# Fitting a helical minibinder to a DUF2007 domain

Burying an oily side chain releases ordered water, but burying a polar group costs energy unless it finds a new partner. A binder faces both problems at this site on a DUF2007 domain-containing protein from an Armatimonadota bacterium, where aromatic rings and prolines lie among polar groups on strands and loops.

Target sequence: MDMRWYILGERERQRIGQFVAVAAAYDDMTATLVRDHLLQNGIDAAFPPVFTLYWSKPTRIWVHADDEAEALRLLEELRARWVSN

Starting binder, 90 residues: QSSSESKKELKLFLIAQAIIEFFQNFGLKFDGVSGSDDAEDFIEYVKENAEEIEKLIEEYREKNKDDEDAVKLADQAKQSLKEFKELANQ

Predicted starting complex, target first:
Amino acid sequence: MDMRWYILGERERQRIGQFVAVAAAYDDMTATLVRDHLLQNGIDAAFPPVFTLYWSKPTRIWVHADDEAEALRLLEELRARWVSN
Amino acid sequence: QSSSESKKELKLFLIAQAIIEFFQNFGLKFDGVSGSDDAEDFIEYVKENAEEIEKLIEEYREKNKDDEDAVKLADQAKQSLKEFKELANQ
Repeated sequence: MDMRWYILGERERQRIGQFVAVAAAYDDMTATLVRDHLLQNGIDAAFPPVFTLYWSKPTRIWVHADDEAEALRLLEELRARWVSN
Repeated sequence: QSSSESKKELKLFLIAQAIIEFFQNFGLKFDGVSGSDDAEDFIEYVKENAEEIEKLIEEYREKNKDDEDAVKLADQAKQSLKEFKELANQ
């Protein structure tokens, strides 16, 4: 709840075409860290331009649907490290 | 089919969606694509209407020139449209 980002549950993972939202973050620095974790592990990921935070919080991190399962696994690993530190 | 093309399309989609949301949130007329289940619809709409979108952002900026936050948002939307156009032409 007080975490600055979270993994989206199945019903929260919005899908548009071949893209799916997998995580949400409450500020641009946190969104960048989550996206970069995915990128460093070979998953193409992005979030909307930062000016959208003016009207939409949290922001969502999107990946290709083919990468959904691996992205979620990587996010679980990141969450485990985040909580223990 | 390359990961480069897929990465480009994801960015184009998110920028296009952001521009469309900007208009929806700030009371500018914008129809015909909101709520689509197809990412290409967002991308194609912005591609086909880029000049009119830029004009509308500039009109919003001028109309709200005394509102520092509105001017900043308009400038950021214009920058995002520029990035969209550059990426779409790669």

Every structure and binding effect described here comes from computation, not laboratory measurement. Each mutant carries swaps in the binder and is compared with the parent, the best design so far.

## 1. L14M and E21D

In helix 1, binder L14 rests against target A46, F47, P48 and W62, while E21 hydrogen-bonds to target W55. Against the parent, this mutant likely loses on binding.

M14 keeps leucine's partners, but D21 has none, and binder F22 and N25 also leave W55. Aspartate may be too short, though flexible methionine could share the blame.

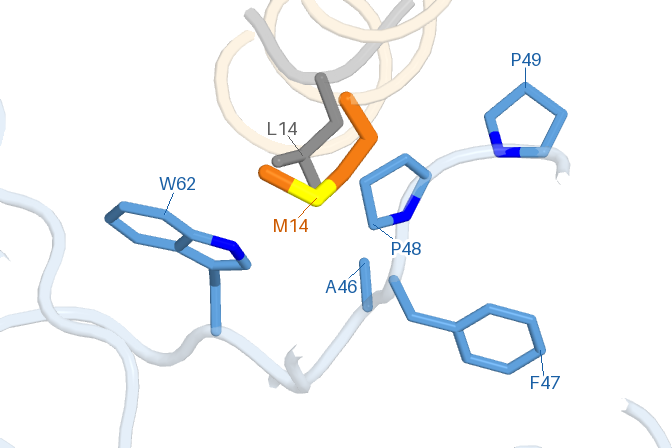
L14M beside target A46, F47, P48, P49 and W62, with the old side chain gray, the new one orange and target residues blue. The close-ups each come from a single predicted structure, whose polar contacts are dashed; some don't hold up in repeat predictions, and the text doesn't count them.

## 2. N25G, F26I and D69S

Binder N25 and F26, in helix 1, touch target W55. F26 also meets target Y54, which D69 in helix 3 grazes. With these swaps, the target is predicted to find the binder a looser partner.

None of the new residues holds a steady contact, and binder E21 and F22 release W55. Smaller side chains probably leave the target's rings uncovered.

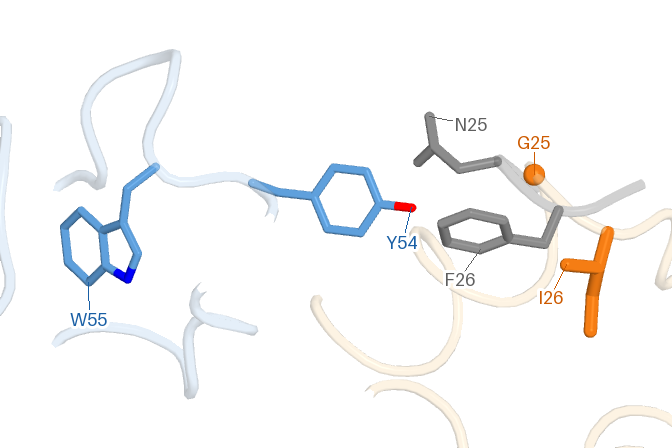
F26I and N25G with target Y54 and W55.

## 3. S6G, N25I and A39V

Binder S6 brushes target F19 and H64, N25 touches W55, and A39 in helix 2 meets F19. The computed binding verdict is unfavorable.

The old contacts survive, V39 adds target I16, and binder D69 settles against Y54, so contacts do not explain the loss. Glycine and β-branched residues may make the helices less stable.

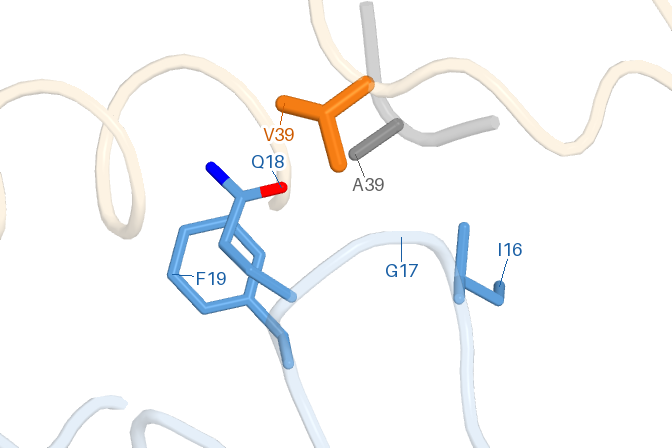
A39V with target I16, G17, Q18 and F19.

## 4. K7F and D37N

Binder K7, in helix 1, lies against target D44, and loop residue D37 makes a backbone-to-backbone hydrogen bond with target G17. With these swaps, the binder may well bind more avidly, by prediction.

F7 spans target L39, D44 and A45, and N37 keeps the backbone bond. Elsewhere, the binder gains contacts with target P49 and L53, while its E21 and F22 leave W55. The ring plausibly buries more nonpolar surface, but removing a charge at 37 may also help. This mutant becomes the parent.

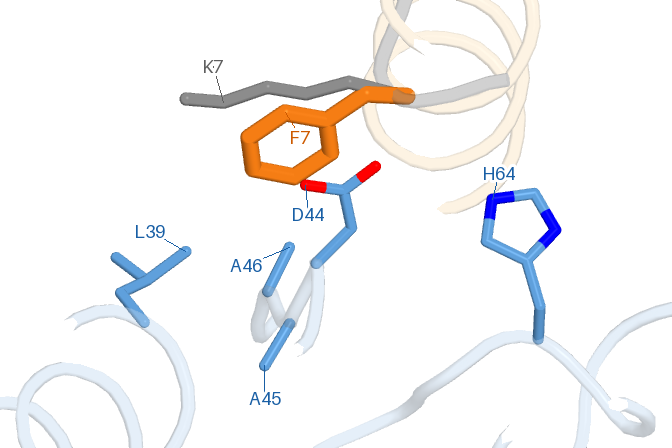
K7F with target L39, D44, A45, A46 and H64.

## 5. L10F and A39G

Binder L10, in helix 1, nestles among target F19, A45, A46 and W62, and A39 touches F19. Against the parent, this mutant likely loses heavily on binding.

The binder shifts position. F10 trades target A45 and A46 for I16, G39 loses contact, binder F7 leaves L39, and binder E9 loses its hydrogen bond to Q18. The ring may be too bulky here, while glycine removes a useful methyl group.

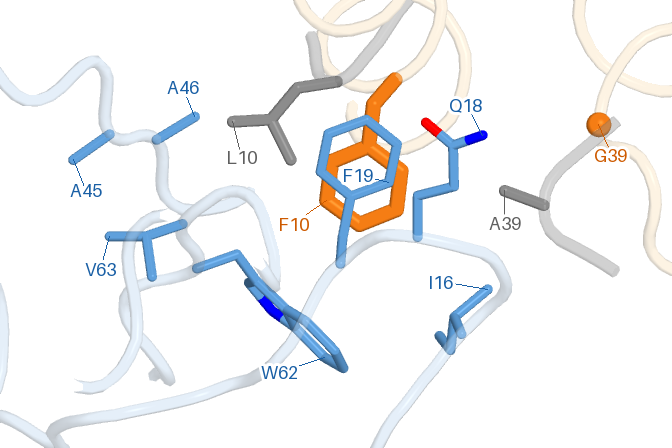
L10F and A39G with target I16, F19, A45, A46 and W62.

## 6. S6N, A18Y and N37G

Binder S6 skims target F19 and H64, A18 in helix 1 touches P49, and N37 bonds to the G17 backbone. With these swaps, the target is expected to find the binder a looser partner.

N6 reaches target H64, Y18 adds F51, and G37 keeps the backbone bond. However, binder I15 leaves P49 and L73 leaves L53. Tyrosine may wedge the surfaces apart, or glycine may slacken the loop.

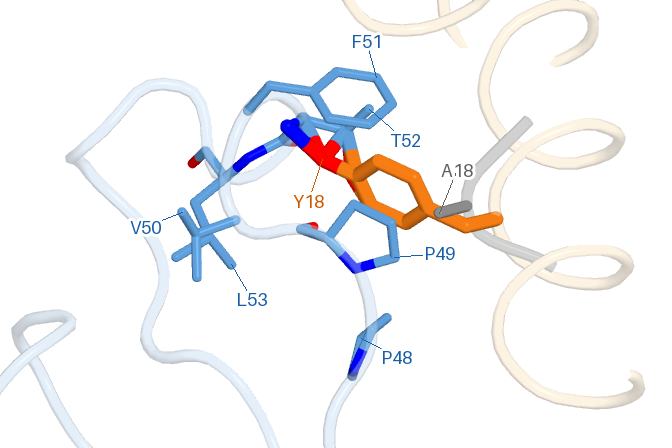
A18Y with target P48, P49, V50 and F51.

## 7. Q17L, L73T and A77V

Binder Q17, in helix 1, grazes target I16 and W62. In helix 3, L73 covers target F51, L53 and Y54, and A77 meets F51. The predicted binding verdict is favorable.

L17 remains peripheral and V77 stays against F51. T73 retains F51 and L53 and hydrogen-bonds to the backbone of target T52 and L53, while binder D69 and K72 reach T52. Threonine offers both a methyl for packing and a hydroxyl for exposed backbone, which may explain the gain, although no swap is tested alone. This mutant becomes the parent.

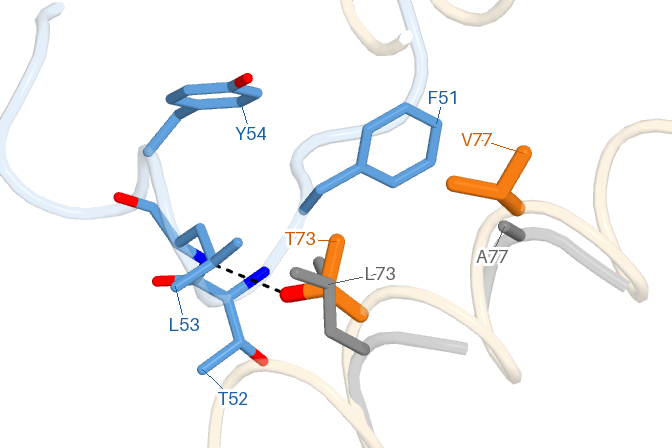
L73T and A77V with target F51, T52, L53 and Y54.

## 8. F26M and Q76E

Binder F26 now has no steady partner. Q76, in helix 3, touches target F51 and hydrogen-bonds to the side chain and backbone of T52. With these swaps, the modelled binder binds about as before.

E76 preserves those contacts, suggesting that a charge is tolerated here. M26 stays free, and binder N25 loses a hydrogen bond to target Y54. The parent stays.

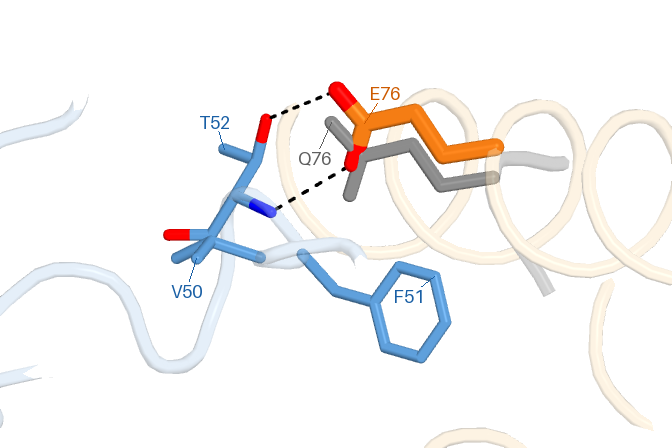
Q76E with target V50, F51 and T52.

## 9. Q1H and E58S

Neither binder Q1, at the chain's tip, nor E58, in helix 2, steadily touches the target. Against the parent, this mutant likely ties on binding.

H1 makes a backbone hydrogen bond to target H64 and touches D66, while S58 stays clear. Contacts at a mobile terminus may be worth little. The parent is kept.

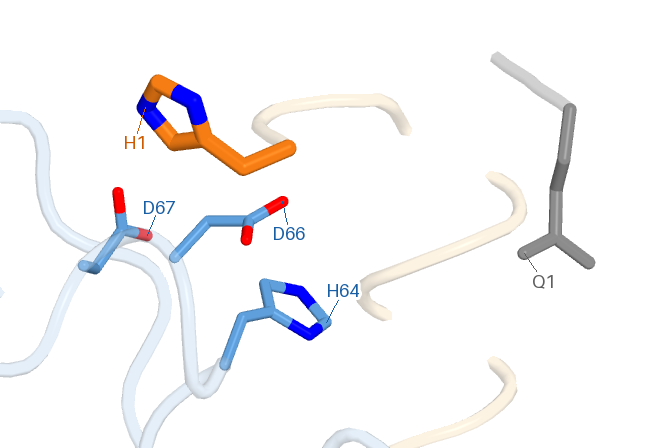
Q1H with target H64, D66 and D67, the old binder overlaid on the new pose.

## 10. S6A and N25D

Binder S6 lightly touches target F19 and H64, and N25 hydrogen-bonds to Y54. With these swaps, the target is predicted to find the binder an essentially unchanged partner.

A6 still brushes F19, and D25 keeps the bond while leaning against Y54. Aspartate's similar shape probably lets it stand in for asparagine. The parent remains.

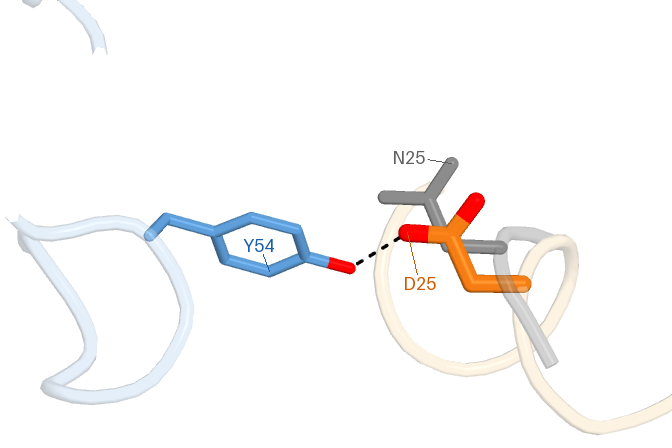
N25D with target Y54.

## 11. L14R, F42I and V77F

Binder L14 contacts target A46, F47, P48 and W62, F42 in helix 2 meets I16, and V77 meets F51. The computed binding verdict is unfavorable.

R14 hydrogen-bonds to the target F47 backbone and reaches P49, but abandons P48 and W62. I42 and F77 keep their partners, while binder A18 leaves F51. Arginine, like methionine earlier, may fit less snugly than leucine, though neither is tested alone.

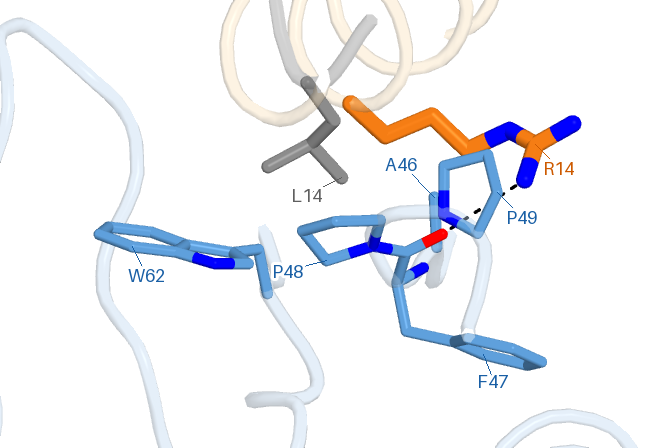
L14R with target A46, F47, P48, P49 and W62.

## 12. Q1H, F13L and A39P

Binder Q1 is free, F13 in helix 1 sits against target I16, F19 and W62, and A39 touches F19. With these swaps, the binder is expected to bind much as before.

H1 grazes target H64 and D66. L13 gives up W62, but P39 adds I16 and G17, and binder E21 forms a salt bridge with target K57. Gains and losses may cancel, and the parent stays.

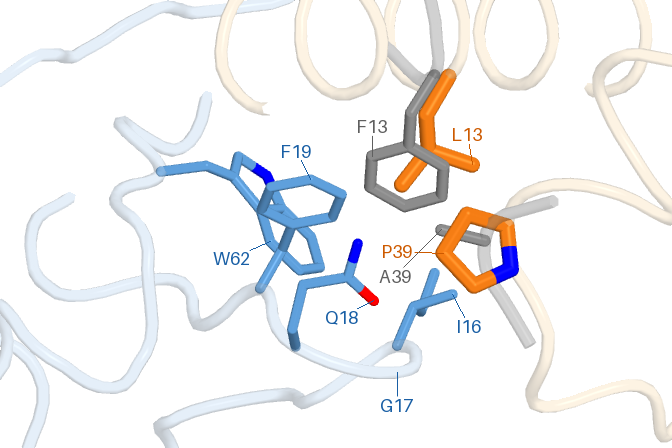
A39P and F13L with target I16, G17, F19 and W62.

## 13. A18M, D69E and T73D

Binder A18 touches target P49 and F51, D69 touches T52, and T73 bonds to the T52 and L53 backbone. Against the parent, this mutant likely loses on binding.

M18 adds target P48, while E69 only skims T52. D73 bonds to T52 but loses L53. Binder Q76 also loses its bonds to T52, and S80 leaves F51. Aspartate may disturb this polar network, and methionine, like tyrosine, may crowd position 18.

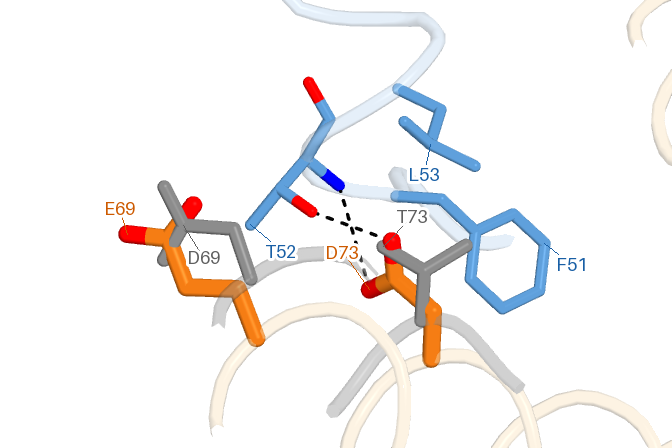
T73D and D69E with target F51, T52 and L53.

## 14. Q1H and G32V

Binder Q1 and G32 both lie in loops without steady target contact. With these swaps, the target is predicted to find the binder much the same partner.

H1 touches target D66 and V32 touches nothing on the target. Histidine's contacts vary from mutant to mutant, consistent with a loose terminus. The parent is retained.

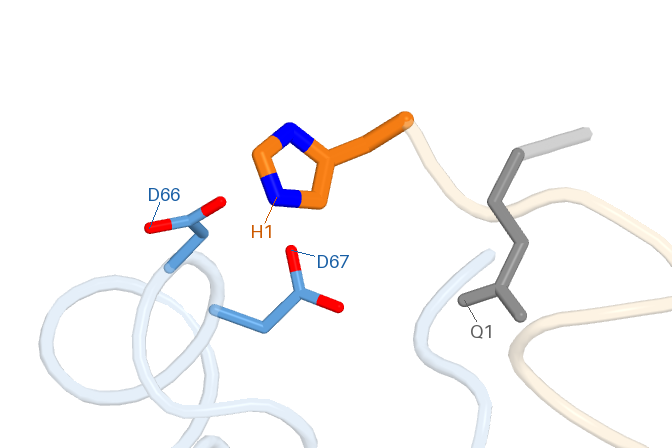
Q1H with target D66 and D67, the old binder overlaid on the new pose.

## 15. F13Y and A70R

Binder F13 rests among target I16, F19 and W62, while A70 in helix 3 brushes L53. The predicted binding verdict is strongly unfavorable.

Y13 keeps only I16, and R70 still just brushes L53. Binder L10 leaves target A45, and T73 loses its bond to T52. Since a mutant with leucine at 13 ties, losing W62 seems an insufficient explanation. Tyrosine's hydroxyl may clash with this oily patch, though arginine could also unsettle helix 3.

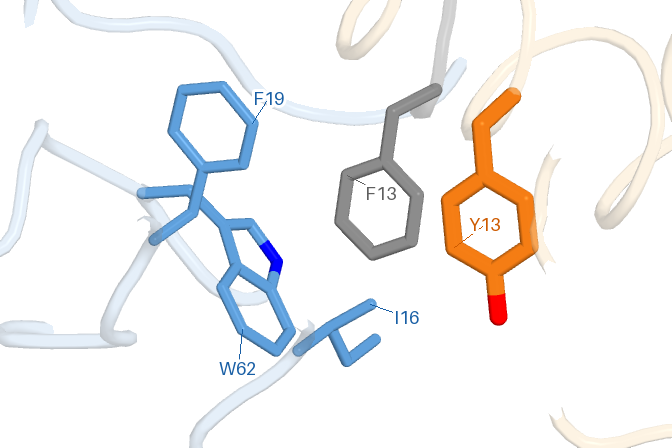
F13Y with target I16, F19 and W62.

## 16. F7K, I15M and Y60W

Binder F7 covers target L39, D44 and A45. I15 in helix 1 grazes target P49, and Y60 in helix 2 grazes L53. With these swaps, the binder is predicted to bind far less avidly.

K7 forms a salt bridge with D44 but loses L39 and A45. M15 meets P49 and W60 has no steady partner. Binder L10 leaves W62, and A18 leaves P49 and F51. An exposed salt bridge probably cannot replace the ring's packing, although the other swaps may contribute.

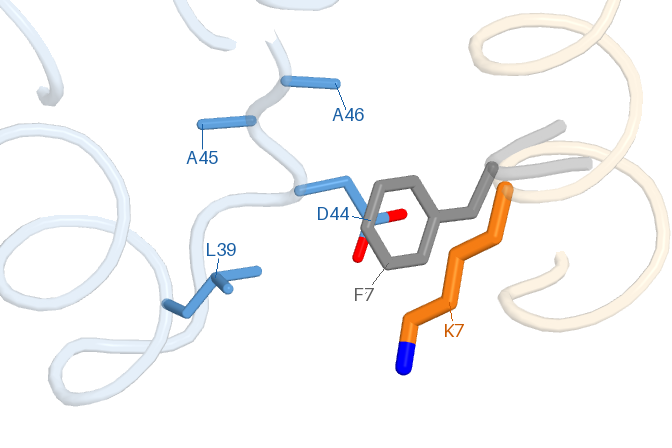
F7K with target L39, D44, A45 and A46.

## What this target wants

The best design is mutant 7, which carries K7F, Q17L, D37N, L73T and A77V. It is predicted to bind better than the starting binder, with a confidently modelled interface.

Final sequence: QSSSESFKELKLFLIALAIIEFFQNFGLKFDGVSGSNDAEDFIEYVKENAEEIEKLIEEYREKNKDDEDAVKTADQVKQSLKEFKELANQ

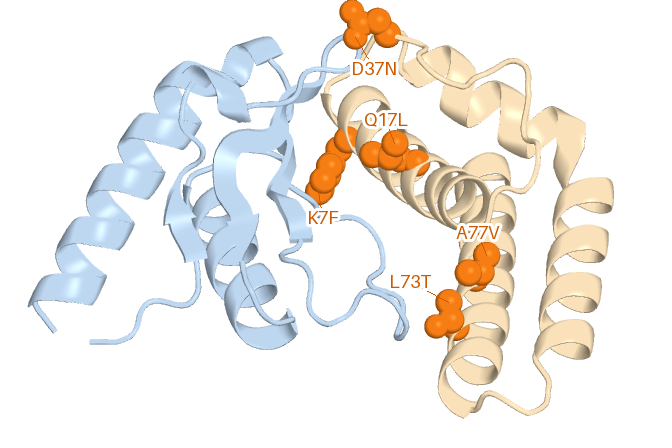
The final complex, with the target pale blue, the binder pale orange and side chains that differ from the start as orange spheres.

The predictions favor a nonpolar face on binder helix 1: F7 over target L39 and A45, L10 and F13 against F19 and W62, L14 beside P48 and W62, and a small A18 against P49 and F51. Binder A39 and F42 cover target F19 and I16, while position 37 pairs with G17 through its backbone.

On helix 3, they favor modest size and hydrogen bonding. Binder T73 and Q76 engage the target loop around T52, while V77 and S80 flank F51. Leucine at 13, aspartate at 25, proline at 39 and glutamate at 76 appear tolerated.

The predictions discourage lysine at 7, bulk at 10 or 18, tyrosine at 13, long flexible side chains at 14, aspartate at 73 and glycine within helices. Because swaps always come in groups, each preference remains an inference.